Scientist: How does a nanobody grip a mostly helical surface where greasy side chains lie among polar and charged ones? Covering the first sheds water favorably, but burying the others without partners is costly. Our target is an EthD domain-containing protein from saccharomyceta, possibly a single domain of it.

The target sequence is: MAFSILIFIYRKAGVTPEDFRTHCQTKLVPLHKEIAGEHYALSHTAHYIQRTEGPKVDGNTKRNPTTPATVFMGTQADADWEAIAILEFRDQAHFQAYLGLMMVPENAARIAETEGVVIDNSKTTIVAVGATEVNKKD

The starting nanobody is: QVQLVESGGGLVQAGGSLRLSCAASGSISSINAMGWYRQAPGKERELVAAIYISSDIPYYADSVKGRFTISRDNAKNTVYLQMNSLKPEDTAVYYCAAQIIATRRFYWGQGTQVTVSS

This is the structural model for those sequences.
């Protein structure tokens, strides 16, 4: 039975949204592929929040003082994450093999060094997806 | 900022059992996972078992599944490794480890020797 995780990722203050995305895609994703090898996820989908650049305003957050999110409902504080990633695995055993490789101390150190350039891990959240429902236009 | 104290190692005959303990102190709220790694002479340190503090979800290496059980005492900030059906290849120094949320860094205990005689 398919097993998926959802990750909320936060950008370090002082790193631009463009530099964050570029580093994640060109440095961090390839490193995960290298470390995981045959146990890499079947798919990795990353969604980066849309931001614009503007003047510093009181409604913006400390992380994004000049780079507010495009928000249709909610506050800037509600939208302070930078990316949502979804990883899909064949089953829980496939995920556990991947996790075991990520928890090897040398591998964990390489990942932490690479992601620490752009990611603020103090709020990183990784959870299992319980159910997935797809509703399509008829 | 996290201190880990292991105990429970020793010498045991093949097929026997041991229980390791690891007590954590310091900045405990910053811990993502606690677990056990082992290192045999001439080999790299390898993950044996871990438990995620927020959910109590365990992880086991394939080589120990069904023989080892990791558990946690919430009140004492202590994790245990129950090692059953021990084999000579389980002989190693066992290290308690705690992984920190913000940095992914590991704090390590001093290690405790487990020796399984044939």

Colleague: All structures and binding outcomes here come from computation, and none is measured. Numbering runs sequentially along each chain, without an antibody scheme. Mutations are always in the binder, and each variant is compared with the working design, the best so far.

Scientist: What does Y52W do in CDR2?

Colleague: It ranks better and becomes the working design. The tyrosine rests against the target's L99, while tryptophan reaches both L99 and M103. Its broader ring probably covers more of this nonpolar patch. Elsewhere, binder E44 no longer sits near the like-charged E106 of the target.

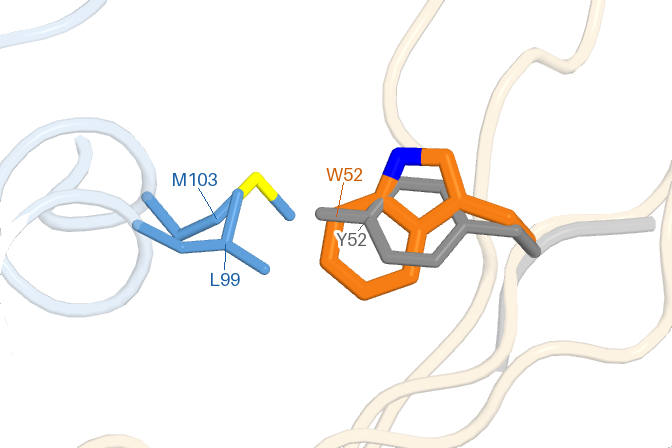
Y52W beside target L99 and M103, with the old side chain gray, the new one orange and target residues blue, as in all close-ups. Here and below, any dashes link polar atoms that lie close in one sampled model; the text counts only contacts that most of the models share.

Scientist: And Y59H+Q99Y+A102Y, spanning CDR2 and CDR3?

Colleague: Predicted binding is much weaker. H59 gains hydrogen bonds to target Q96 but loses the tyrosine's contact with G100. Y99 only grazes target M103, which glutamine lies against, while Y102 settles on the target's N121 and S122. Lost packing may outweigh the additions, but no single mutation can be blamed.

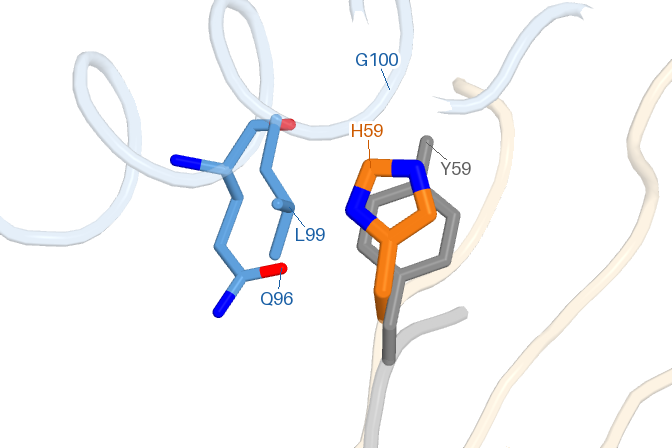
Y59H with target Q96, L99 and G100.

Scientist: What about R104V in CDR3?

Colleague: It ranks far worse. Arginine lies along the target's I111, A112 and E115, forming a salt bridge with the glutamate. Valine keeps only A112, so it seems too short to span this stretch, and it offers E115 no polar partner.

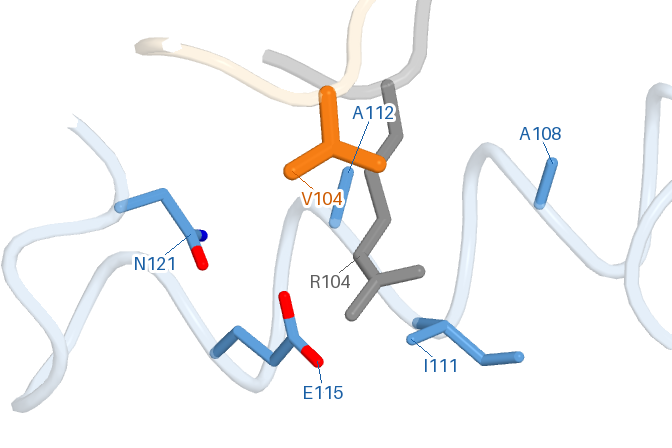
R104V with target A108, I111, A112, E115 and N121.

Scientist: How does P58R+Q99V+A102N+F106I fare, across CDR2 and CDR3?

Colleague: The calculation strongly disfavors it and finds no reliable binding arrangement. In the working design, F106 covers the target's M103, P105 and A108, and Q99 also meets M103. Smaller, branched replacements might leave that surface poorly covered, though the cause is unresolved.

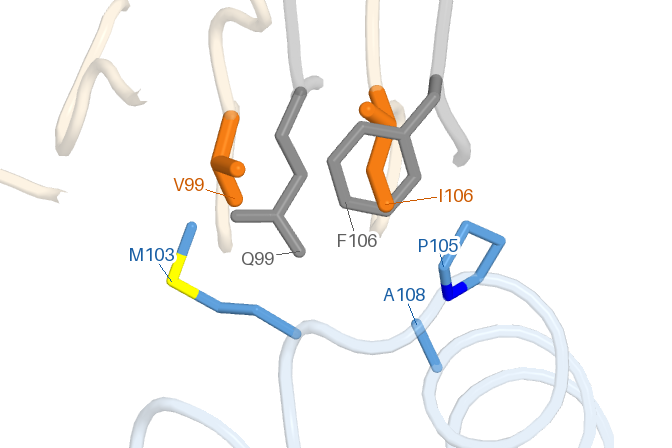
F106I and Q99V with target M103, P105 and A108.

Scientist: What happens with P58T+I101K+R104Y, in those same loops?

Colleague: Predicted binding is much stronger, and all three mutations are carried forward. Y104 keeps arginine's packing on target I111, A112 and E115, with a hydrogen bond replacing the salt bridge. Where proline hardly meets target Q96, T58 makes a backbone hydrogen bond to it, plausibly because threonine has the backbone NH that proline lacks. K101 has no lasting contact. Binder I57 also gains target F95, and binder L47 and A50 close on M103. This comparison cannot divide the credit.

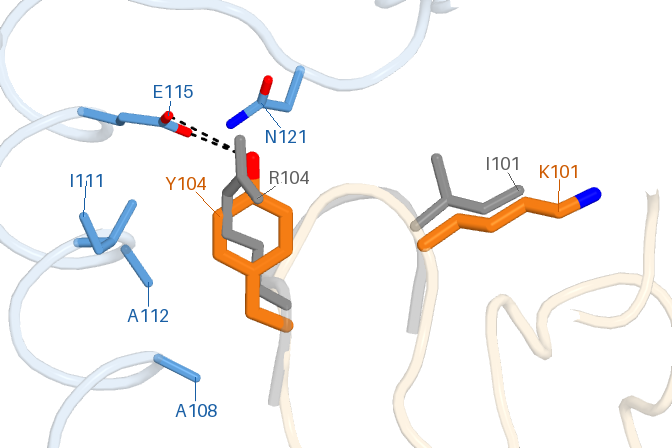
R104Y and I101K with target A108, I111, A112, E115 and N121.

Scientist: What does Q99K do in CDR3?

Colleague: The ranking is about the same, so Q99 stays. Lysine keeps the contact with target M103 and adds a hydrogen bond to the backbone of M102. The cost of drawing a charged group out of water may cancel that gain.

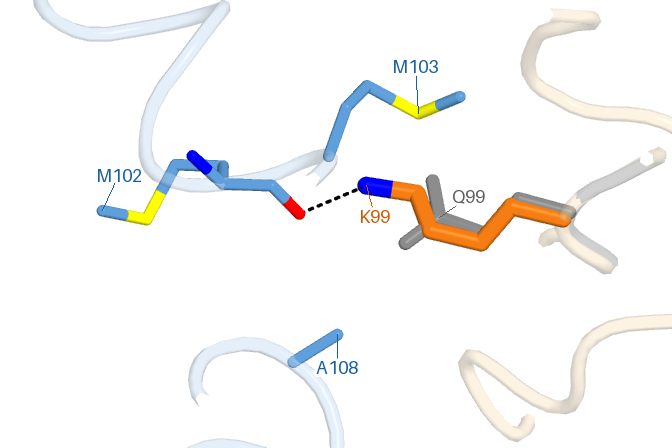
Q99K with target M102, M103 and A108.

Scientist: And Y59E in CDR2?

Colleague: It is predicted to diminish binding sharply, and no dependable complex emerges. Y59 lies on target G100, where the absence of a side chain lets a flat ring approach the helix closely. Glutamate probably suits that spot poorly, being charged and lacking a flat ring.

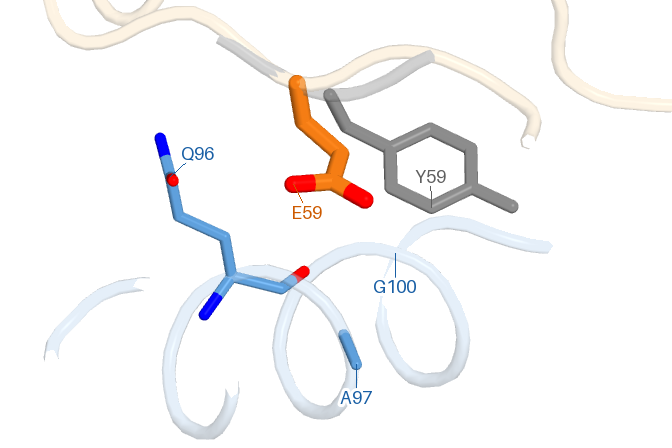
Y59E with target Q96, A97 and G100.

Scientist: How about M34F+I57F+Y59A, in CDR1 and CDR2?

Colleague: That variant ranks far worse. F57 adds target Q92 to isoleucine's contacts with F95, Q96 and L99, but A59 touches Q96 in place of G100, and F34 finds no stable partner. Binder A33, L47 and A50 all lose target M103. The mutations together may unseat the binder from that methionine.

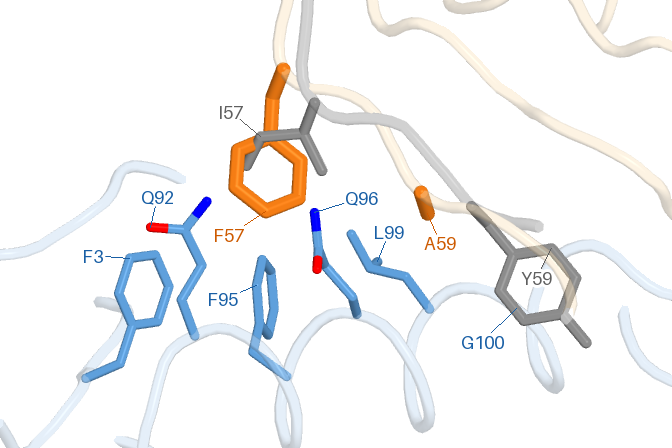
I57F and Y59A with target F3, Q92, F95, Q96, L99 and G100.

Scientist: Does Q99M in CDR3 change anything?

Colleague: Predicted binding is essentially unchanged, and the working design stands. Methionine leans on target M103 just as glutamine does. This position seems to accept a long, flexible side chain, polar or not.

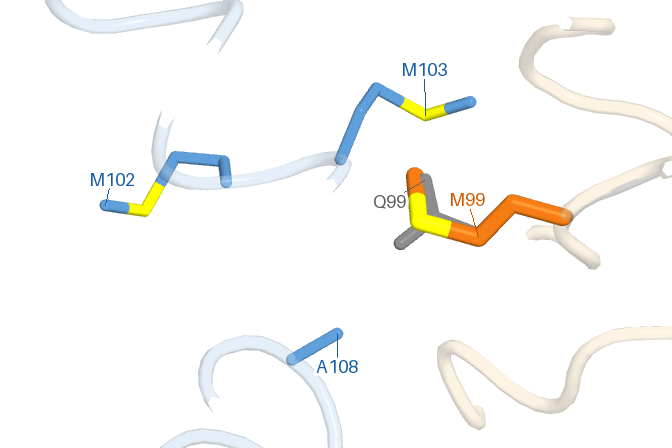
Q99M with target M102, M103 and A108.

Scientist: What about Y104K, also in CDR3?

Colleague: It is heavily disfavored by the calculation. Lysine forms a salt bridge with target E115 and touches N121, but gives up tyrosine's packing on I111 and A112. Binder A50 and Q99 also lose target M103. Pairing charges apparently cannot make up for the lost nonpolar coverage.

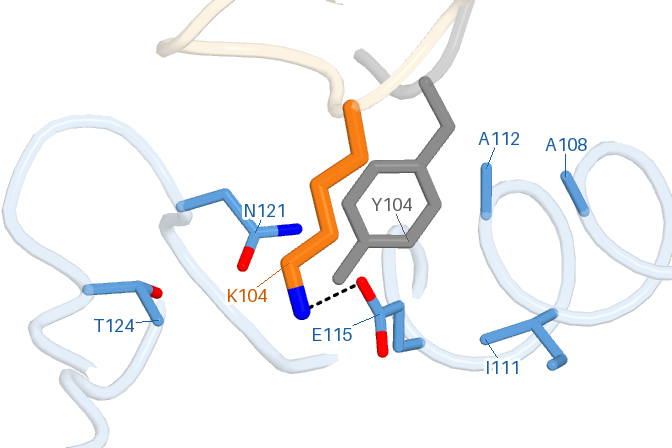
Y104K with target A108, I111, A112, E115, N121 and T124.

Scientist: And Y104R, restoring the starting residue?

Colleague: It ranks worse, so tyrosine accounts for at least part of the earlier gain. Arginine covers the same target residues, I111, A112 and E115, and restores the salt bridge, while binder A50 loses target M103. A rigid ring may fit at a lower cost in flexibility and dehydration.

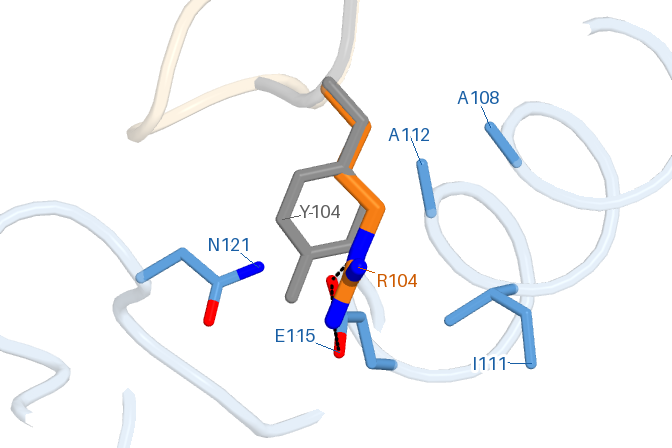
Y104R with target A108, I111, A112, E115 and N121.

Scientist: What does I57P do in CDR2?

Colleague: Predicted binding is weaker. Isoleucine nestles against the target's F95, Q96 and L99, whereas proline holds no consistent contact. Binder A33 and A50 lose target M103 as well, although Y104 gains a hydrogen bond to target N121. Proline probably removes a hydrophobic anchor and may reshape the loop.

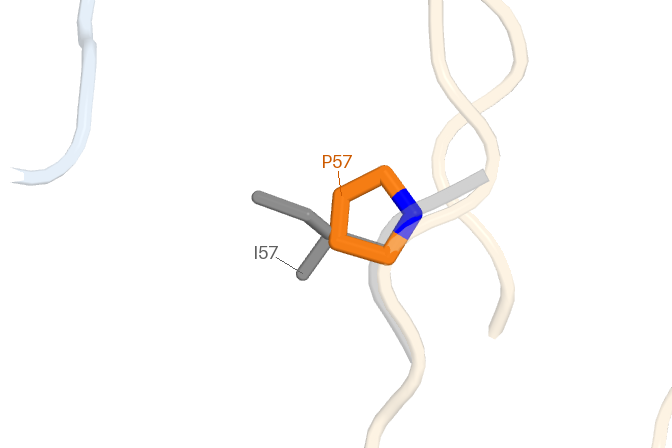
I57P, with the previous binder superimposed on the new pose and no target residues drawn.

Scientist: How does I57L+A102G+T103V+F106Y do, in CDR2 and CDR3?

Colleague: It ranks far worse, with no trustworthy placement on the target. Leucine changes the branching that meets target F95 and L99, glycine removes the methyl beside N121, and tyrosine brings a hydroxyl toward nonpolar M103, P105 and A108. Binder T103 only brushes target A112 to begin with. Without new contacts to inspect, the cause stays open.

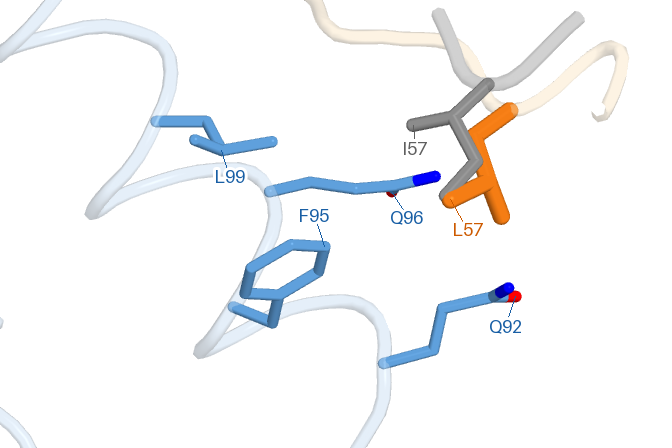
I57L with target Q92, F95, Q96 and L99.

Scientist: What about N32L+S54E+Q99K+A102V, touching all three CDRs?

Colleague: This set is predicted to boost binding and becomes the working design. K99 again adds a hydrogen bond to the backbone of target M102 while staying against M103. V102 meets target N121, as alanine does. Binder positions 32 and 54 have no persistent contact before or after. Since Q99K alone is neutral, the gain seems to need something from the others, but the contacts do not show what.

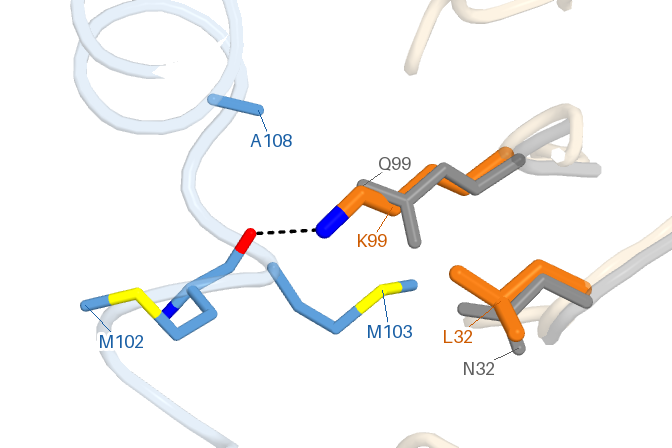
Q99K and N32L with target M102, M103 and A108.

Scientist: And M34V+T58R+Y59H+Y104F, again across the three loops?

Colleague: The calculation disfavors it. F104 touches target A112 and N121 but loses I111 and E115, including the hydrogen bond that needs tyrosine's hydroxyl. H59 keeps target G100, loses A97 and bonds to the backbone of Q96. R58 preserves the backbone bond to Q96, and binder position 34 remains marginal. The missing hydroxyl is a plausible cause, though it is not tested alone.

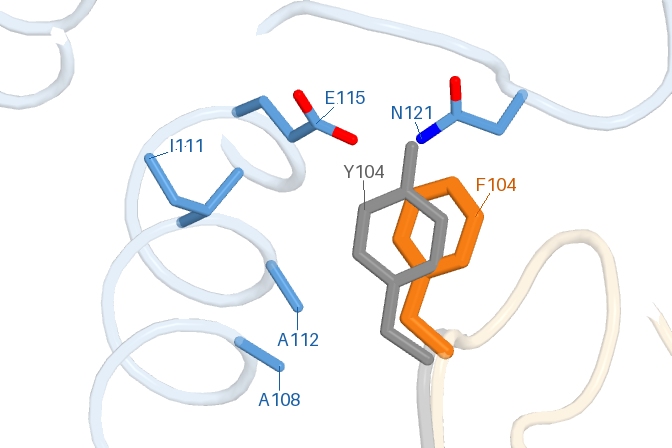
Y104F with target A108, I111, A112, E115 and N121.

Scientist: What comes of G35A+Y59K+K99F+T103A, with one mutation each in CDR1 and CDR2 and two in CDR3?

Colleague: Predicted binding is far weaker, and no convincing complex forms. The variant removes the ring lying on target A97 and G100, along with the lysine bonded to the backbone of M102. It also adds bulk at binder position 35, near target M103. Any of these could contribute.

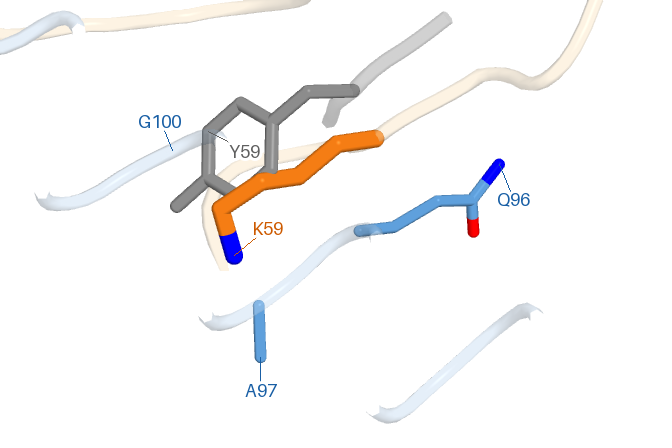
Y59K with target Q96, A97 and G100.

Scientist: How about A50D+I57S+Y104H+F106L, in CDR2 and CDR3?

Colleague: It ranks far worse, and its position on the target is uncertain. Aspartate puts charge where alanine meets target M103, and serine strips away the nonpolar bulk facing F95 and L99. The CDR3 side chains covering target I111 and P105 both shrink. Hydrophobic packing probably suffers at several places at once.

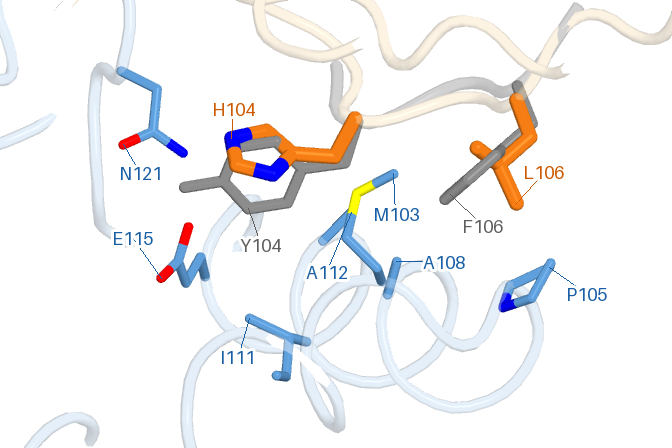
Y104H and F106L, superimposed on the earlier design's pose, with target M103, P105, A108, I111, A112, E115 and N121.

Scientist: What does G35F do in CDR1?

Colleague: It is strongly disfavored, leaving no credible bound arrangement. Glycine only just reaches target M103, but binder A33, A50 and W52 already surround that methionine. A phenyl ring probably fills space the methionine needs, or disturbs the nanobody's own packing.

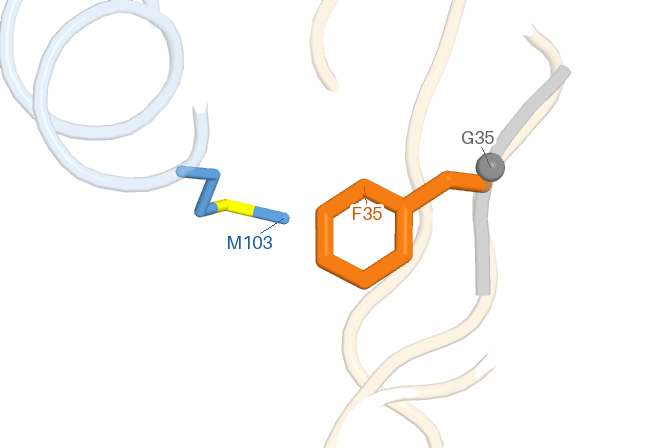
G35F beside target M103.

Scientist: Which design comes out best overall?

Colleague: The one carrying N32L+Y52W+S54E+P58T+Q99K+I101K+A102V+R104Y. It ranks far better than the start, and its predicted interface is confident.

Its sequence is: QVQLVESGGGLVQAGGSLRLSCAASGSISSILAMGWYRQAPGKERELVAAIWIESDITYYADSVKGRFTISRDNAKNTVYLQMNSLKPEDTAVYYCAAKIKVTYRFYWGQGTQVTVSS

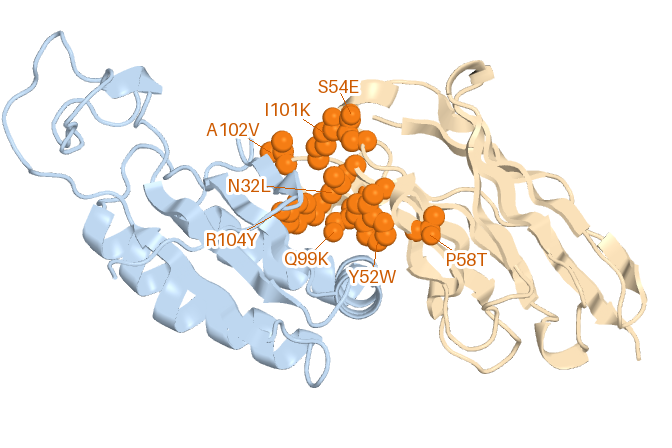
The whole final complex, with the target pale blue, the binder pale orange and side chains that differ from the start as orange spheres.

Scientist: So what does this target want from a binder?

Colleague: The predictions favor a close, largely nonpolar fit around the target's M103. Small binder residues A33, G35 and A50 appear to leave it room, while W52 and F106 supply broad rings. Framework Y37 hydrogen-bonds to its backbone and joins F106 and W108 against target P105. Binder position 99 accepts glutamine, methionine or lysine.

On one flank, the predictions favor isoleucine at binder position 57 against target F95 and L99, and tyrosine at 59 over G100. The backbone bond from binder position 58 to target Q96 may help too. On the other flank, tyrosine is the favored choice at 104, covering target I111 and A112 while hydrogen-bonding to E115.

They argue against a bulky ring at binder position 35, proline at 57, glutamate at 59, and valine or lysine at 104. Above all, they discourage giving up close packing to gain a salt bridge or another hydrogen bond.